The binder covers a patch of the DUF2218 domain-containing protein from Photobacterium where strands, loops and a helix meet. The strands offer aromatic and aliphatic side chains, the loops carry two aspartates, and the helix presents a lysine.

Target sequence: MAKVHISQLHHTFQRALTDMVAGEAIEARTFKKDRGIVVLKQDVDYFIFKQFGFDNKTLTFDSVGLLKQLKKAIAKEFPRSNMAWIVHFEGVTLIETLSADHSPQPSLF

Starting binder, a nanobody: QLQLVESGGGLVQAGGSMRLSCAASRNIGDSAWGWHRQAPGKQRELVAKITSEGESYADSVKGRFTISRDNTKNTVYLQMNSLKVEDTAVYYCAASMDDDPELYWGQGTQVTVSS

Computed backbone of the complex, before any changes:
């Protein structure tokens, strides 16, 4: 887990999209980890995007559309943040399996 | 909301040809269109893409498949020539709009290539 300055977050995603292989994901969270963005690469130019925090949605994109969406999502979820926490994942088949800990409390269900 | 409907799939012998069509429920302008496919037990893969910048193809279909569009009919096509058994898959149409970059997907059409 690493920290990235917010001014570099979009560039961090952009570079990751060119280097990712299918089954890899990247997650960015606020300092409190209560808001964030997850991107999973399914295949060449095919990504699943998840946003949680002020907005909660799961969408699909190609790389061009994803970069546009990431710009909006970063502005929405990190409006007053200085830093983001970055986590990389491998061997992901379902984006929903990445983490339950973006919740303020552990789920008991 | 945008709906995409594929048609033109079916059975074809190896070496044959087939054309797929995908119609959008409304005018989406100079949007990006793509064809993807998913073979049994495999991940969905990009086959062909057309944008205002031009066309691109997966290496496995280059020279055999051609993507084209008719903006007056809100329709994208995939012409598939020299079909191989390995081309057997469910083929999905995808599109994104400039002001709504999310990918929208059709329901898929089965293409089966017999030897």

Numbering runs sequentially along each chain rather than following an antibody scheme. Every complex here is a computed model, so the outcomes are predictions too, not measurements.

At the start, the binder's third variable loop, CDR3, lays Pro101, Glu102 and Leu103 around target Phe61, while its Asp98 pairs with target Lys68. Lys49 in CDR2 bridges target Asp45 and Asp62, and framework residues His36, Arg44 and Trp105 rest against target Tyr46. Each round alters the working design, the best binder so far, and is compared with it.

Q: What does p.Asp98Glu + p.Glu102Gly do to the starting design?

A: The pair is predicted to be very harmful and is dropped. Binder Asp98 had a salt bridge to target Lys68, and Glu102 lay against target Leu59 and Phe61. Glycine may give up that packing and loosen the loop, but the variant has no reliable placement to inspect.

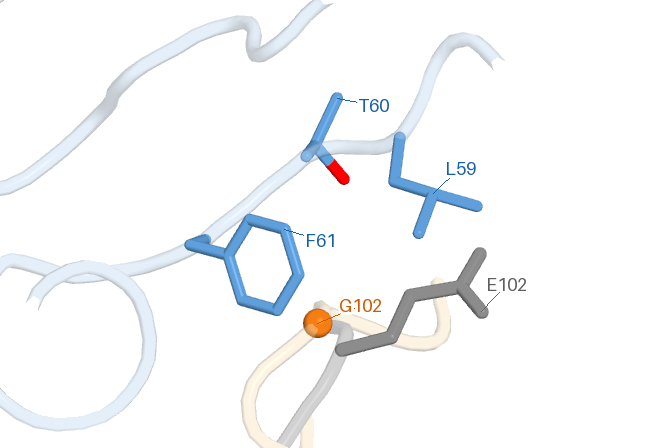
The p.Glu102Gly change on the earlier pose near target Leu59 and Phe61, with the old side chain gray, the new residue orange and target residues blue. Only one of the repeated predictions is pictured each time, with dashes for its possible hydrogen bonds; only those that persist from model to model count as bonds in the text.

Q: How does p.Pro101Thr + p.Glu102Ser fare?

A: It too is predicted to be very harmful. Binder Pro101 touched target Phe61, Gly65 and Lys68, next to the packing made by Glu102. No dependable complex emerges; two small polar residues may supply neither the stiffness nor the nonpolar surface of the originals.

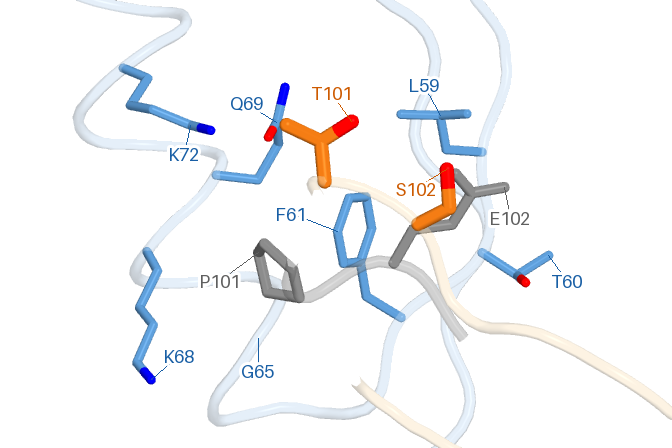
The p.Pro101Thr + p.Glu102Ser variant on the earlier pose, near target Leu59, Phe61, Gly65 and Lys68.

Q: What about p.Glu102Gln + p.Leu103Val?

A: These changes are predicted to be harmful, and the binder's position becomes uncertain. Binder Leu103 covered target Thr60 and Phe61 and shared a backbone hydrogen bond with Thr60. Shorter valine might reach less well, though its effect cannot be separated from the glutamine's.

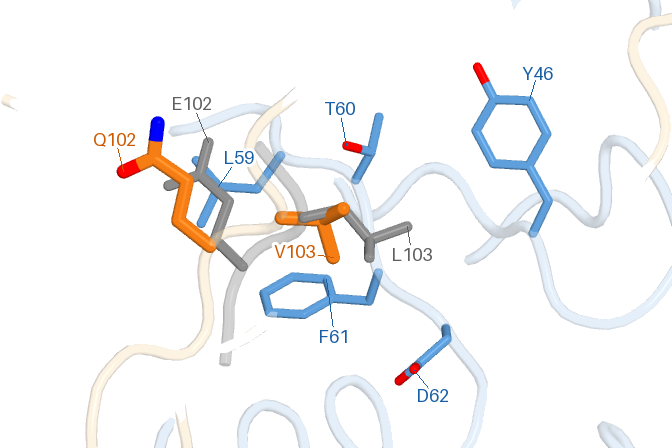
The p.Glu102Gln + p.Leu103Val variant on the earlier pose, beside target Leu59, Thr60 and Phe61.

Q: What follows from p.Glu55Thr + p.Glu102Leu?

A: The result is predicted to be very harmful, so the starting design stays. Binder Glu55 had no lasting contact, and leucine looks compatible with target Leu59 and Phe61, where Glu102 lay. With no trustworthy pose, the contacts leave this loss unexplained.

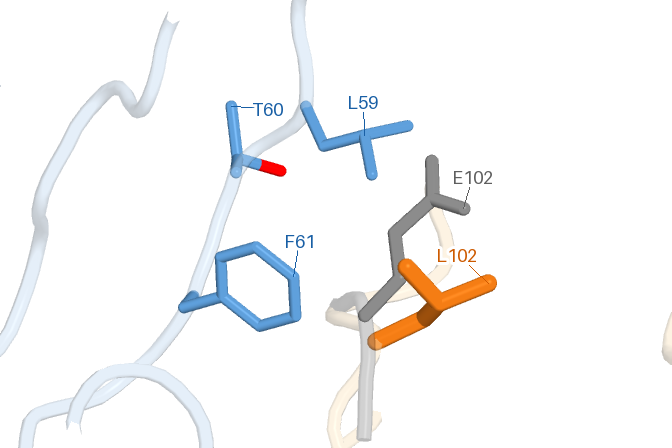
The p.Glu102Leu change beside target Leu59, Thr60 and Phe61.

Q: What happens with p.Ala32Arg + p.Met97Ser?

A: This pair is predicted to be very helpful, and both changes enter the working design. Neither old residue held a steady contact. Arg32, in CDR1, now lies against target Asp62 and Val64 and forms a salt bridge with Asp62, which also gains a hydrogen bond from binder Ser96. Arginine plausibly suits this acidic loop, but Ser97, though without a steady contact, may help by shaping CDR3.

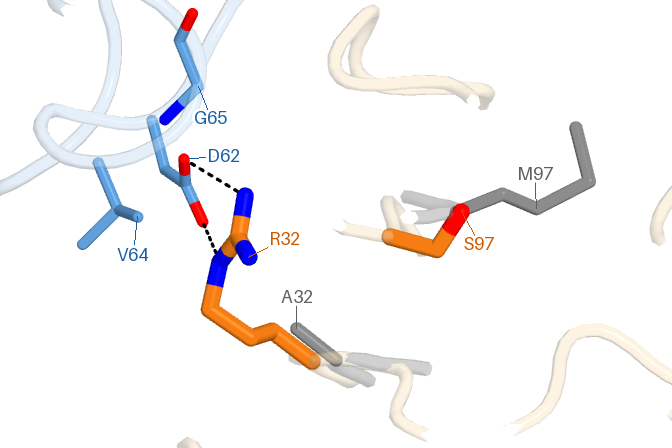
The p.Ala32Arg + p.Met97Ser changes with target Asp62, Val64 and Gly65.

Q: How does p.Arg32Tyr + p.Asp98Trp compare?

A: It is predicted to be very harmful and yields no convincing complex. Tyrosine cannot reproduce the salt bridge from binder Arg32 to target Asp62. Binder Asp98 only grazed target Lys68 in this working design, but bulky tryptophan may be hard to fit there.

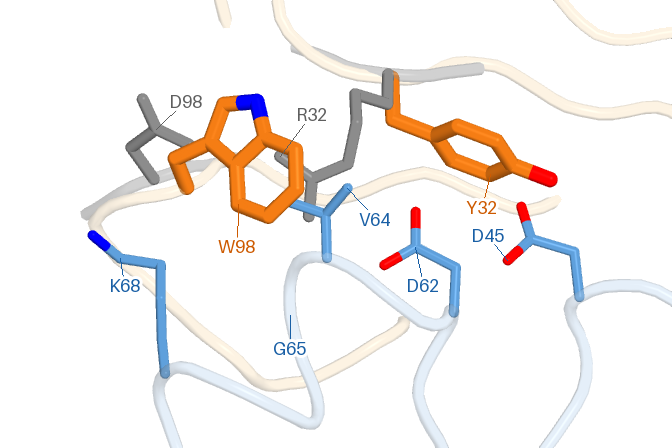
The p.Arg32Tyr + p.Asp98Trp variant on the earlier pose, near target Asp62, Val64 and Lys68.

Q: What is the effect of p.Ser56Tyr?

A: The change is predicted to be helpful and is kept. Binder Ser56, in CDR2, had no consistent partner, whereas tyrosine reaches target Val44. Covering that nonpolar loop residue apparently outweighs losing the hydrogen bond from binder Ser96 to target Asp62.

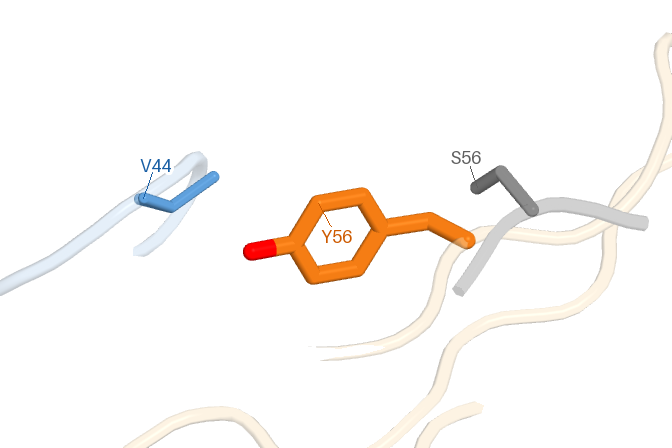
The p.Ser56Tyr change beside target Val44.

Q: And p.Pro101Tyr?

A: This tyrosine is predicted to be harmful, so proline stays. It retains proline's contacts with target Phe61 and Gly65 and adds Lys68, Gln69 and Lys72. More contact need not mean a better design: proline's hold on the loop's shape may matter more.

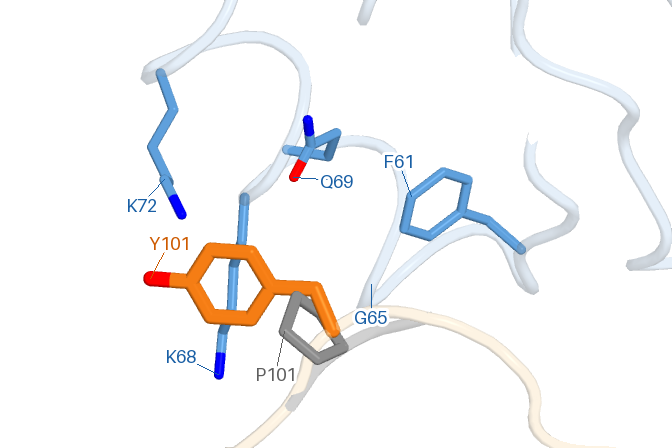
The p.Pro101Tyr change with target Phe61, Gly65, Lys68, Gln69 and Lys72.

Q: What does p.Asp98Glu do alone?

A: It is predicted to be harmless, making little difference, and is not adopted. The binder's salt bridge to target Lys68 fades to a glancing touch, suggesting that this exact pairing is dispensable. It also casts suspicion on the glycine in the first round, although the working design has since changed.

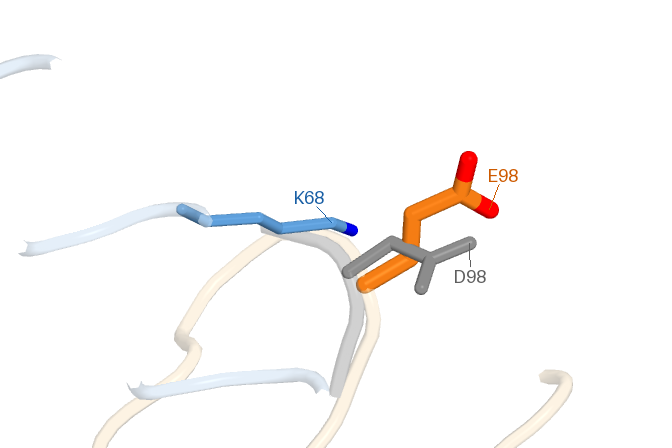
The p.Asp98Glu change beside target Lys68.

Q: How does the design respond to p.Leu103Arg?

A: Arginine here is predicted to be harmful and is set aside. It keeps leucine's backbone bond to target Thr60 and contact with Phe61, and reaches target Asp62 and the Asp45 backbone. However, binder Lys49 loses its bridge to target Asp62, binder Tyr56 leaves target Val44, and binder Gln43 loses a hydrogen bond to target Thr93. The long, charged side chain seems to unsettle the wider interface.

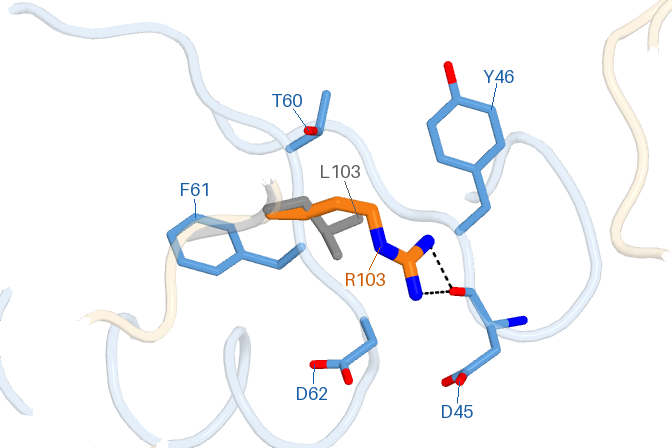
The p.Leu103Arg change among target Asp45, Thr60, Phe61 and Asp62.

Q: What comes of p.Trp33Val + p.Glu102Lys?

A: Together they are predicted to be helpful, and both are carried forward. Binder position 33 has no steady contact before or after. Lys102 rests on target Leu59 and Phe61 as glutamate did, and binder Leu103 now also meets target Tyr46. Lysine's charge may suit the generally acidic site, or the smaller valine may let the binder settle; neither change is tested alone.

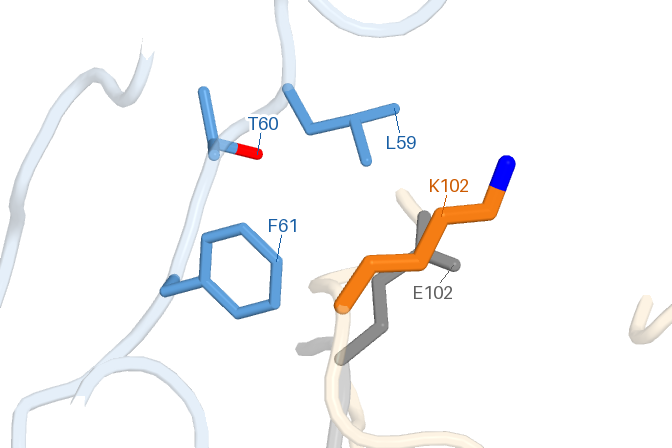
The p.Glu102Lys change beside target Leu59, Thr60 and Phe61.

Q: Where does p.Arg32Met + p.Lys102Phe lead?

A: The combination is predicted to be very harmful, with no credible pose. Methionine lacks the charge that paired binder Arg32 with target Asp62. Phenylalanine might also fit target Leu59 and Phe61 less easily than flexible lysine does.

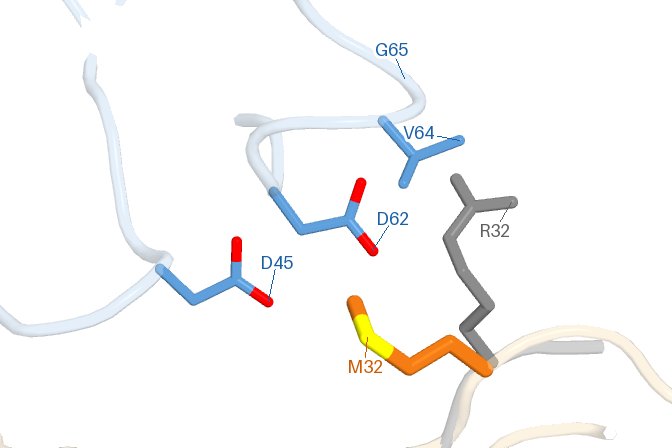
The p.Arg32Met change on the earlier pose, near target Asp45, Asp62 and Val64.

Q: What about p.Lys49Gly + p.Pro101Glu?

A: This is also predicted to be very harmful, and the binder cannot be placed reliably. Glycine removes the side chain that bridged target Asp45 and Asp62, while glutamate puts a charge where proline met target Phe61 and Gly65. Either could account for the loss.

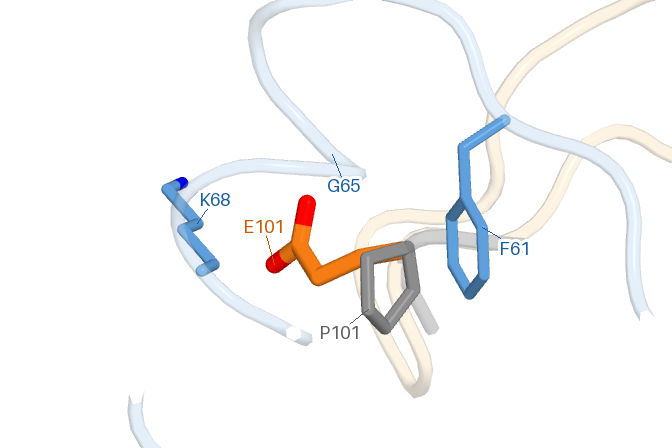
The p.Pro101Glu change near target Phe61, Gly65 and Lys68.

Q: How does p.Arg32Lys + p.Ser96Arg turn out?

A: The pair is predicted to be very harmful. Binder Lys32 bridges target Asp45 and Asp62 but gives up arginine's contact with Val64. Binder Arg96 takes up that contact and replaces serine's hydrogen bond to target Asp62 with a salt bridge, yet sits near the like charge of target Lys68. Binder Lys49 loses its own bridge to Asp62, so the positive charges may be overcrowded.

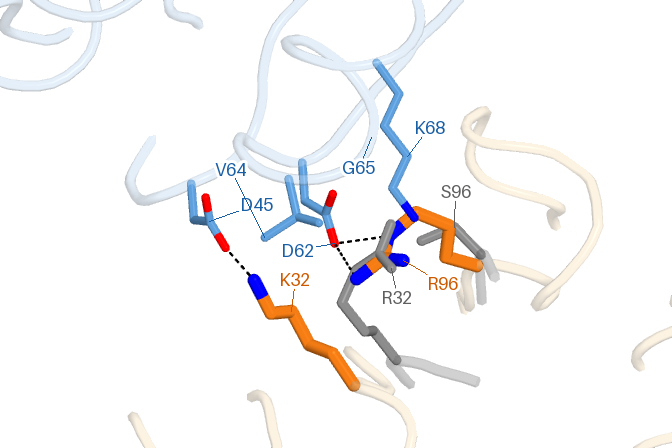
The p.Arg32Lys + p.Ser96Arg changes with target Asp45, Asp62, Val64 and Lys68.

Q: What results from p.Asp98Asn + p.Leu103Tyr?

A: These changes are predicted to be very harmful and are discarded. Binder Asn98 only brushes target Lys68, losing the salt bridge. Tyr103 keeps the contacts with target Thr60 and Phe61 but trades target Tyr46 for Asp62. The missing negative charge, the added hydroxyl or both could be responsible.

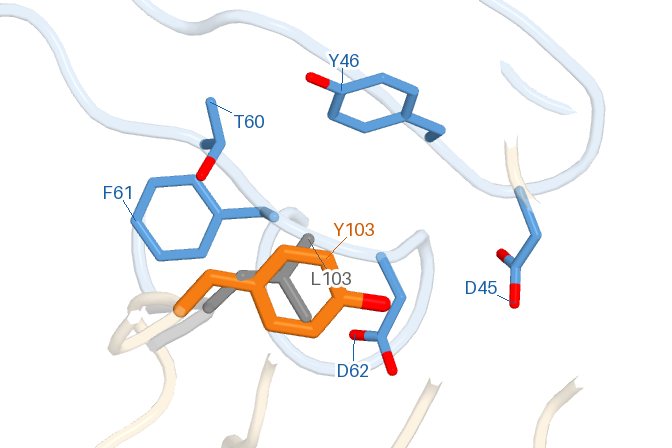
The p.Leu103Tyr change among target Tyr46, Thr60, Phe61 and Asp62.

Q: What does p.Leu103Phe do?

A: Phenylalanine is predicted to be harmless but no real gain, so leucine stays. It preserves the packing against target Tyr46, Thr60 and Phe61 and the backbone bond to Thr60, and also touches target Asp62. The site appears to have room for a nonpolar ring.

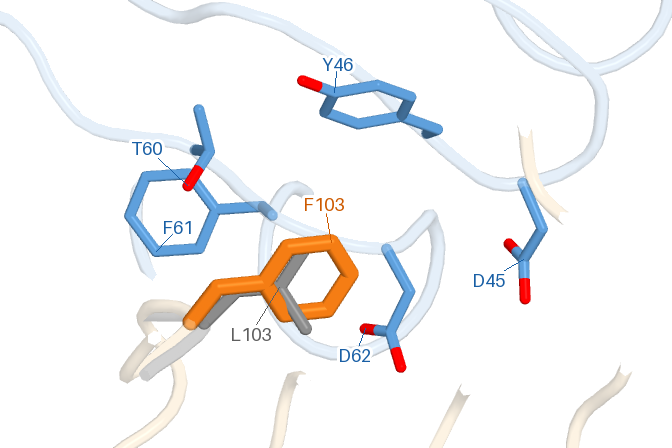
The p.Leu103Phe change among target Tyr46, Thr60, Phe61 and Asp62.

The best design of the series carries p.Ala32Arg + p.Trp33Val + p.Ser56Tyr + p.Met97Ser + p.Glu102Lys. It is predicted to be far better than the start, and its interface is modelled with confidence.

Its sequence: QLQLVESGGGLVQAGGSMRLSCAASRNIGDSRVGWHRQAPGKQRELVAKITSEGEYYADSVKGRFTISRDNTKNTVYLQMNSLKVEDTAVYYCAASSDDDPKLYWGQGTQVTVSS

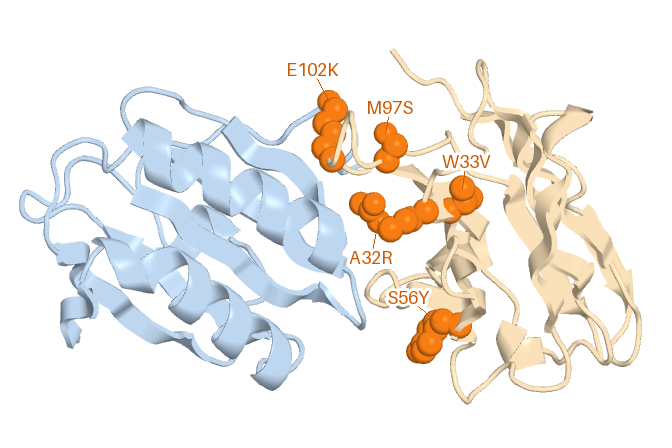
The whole final complex, with the target pale blue, the binder pale orange and side chains that differ from the start as orange spheres.

The predictions favor a binder that meets the target's acidic loops with well-placed positive charges: Arg32 against target Asp62 and Val64, and Lys49 bridging target Asp45 and Asp62, supported by a small, neutral Ser96. They also favor tyrosine at binder position 56 to cover target Val44. Framework His36, Arg44 and Trp105 remain around target Tyr46, though no round varies them.

Around target Phe61, the preferred CDR3 has proline at 101, a long, flexible side chain such as lysine at 102, and leucine or phenylalanine at 103, whose backbone bonds to target Thr60. Either acidic residue serves at binder position 98, near target Lys68.

The predictions argue against tyrosine at binder position 101 and arginine at 103. Less certainly, because the evidence comes from paired changes, they also disfavor removing the charge at 32, 49, 98 or 102, placing valine or tyrosine at 103, and crowding another positive residue around target Asp62.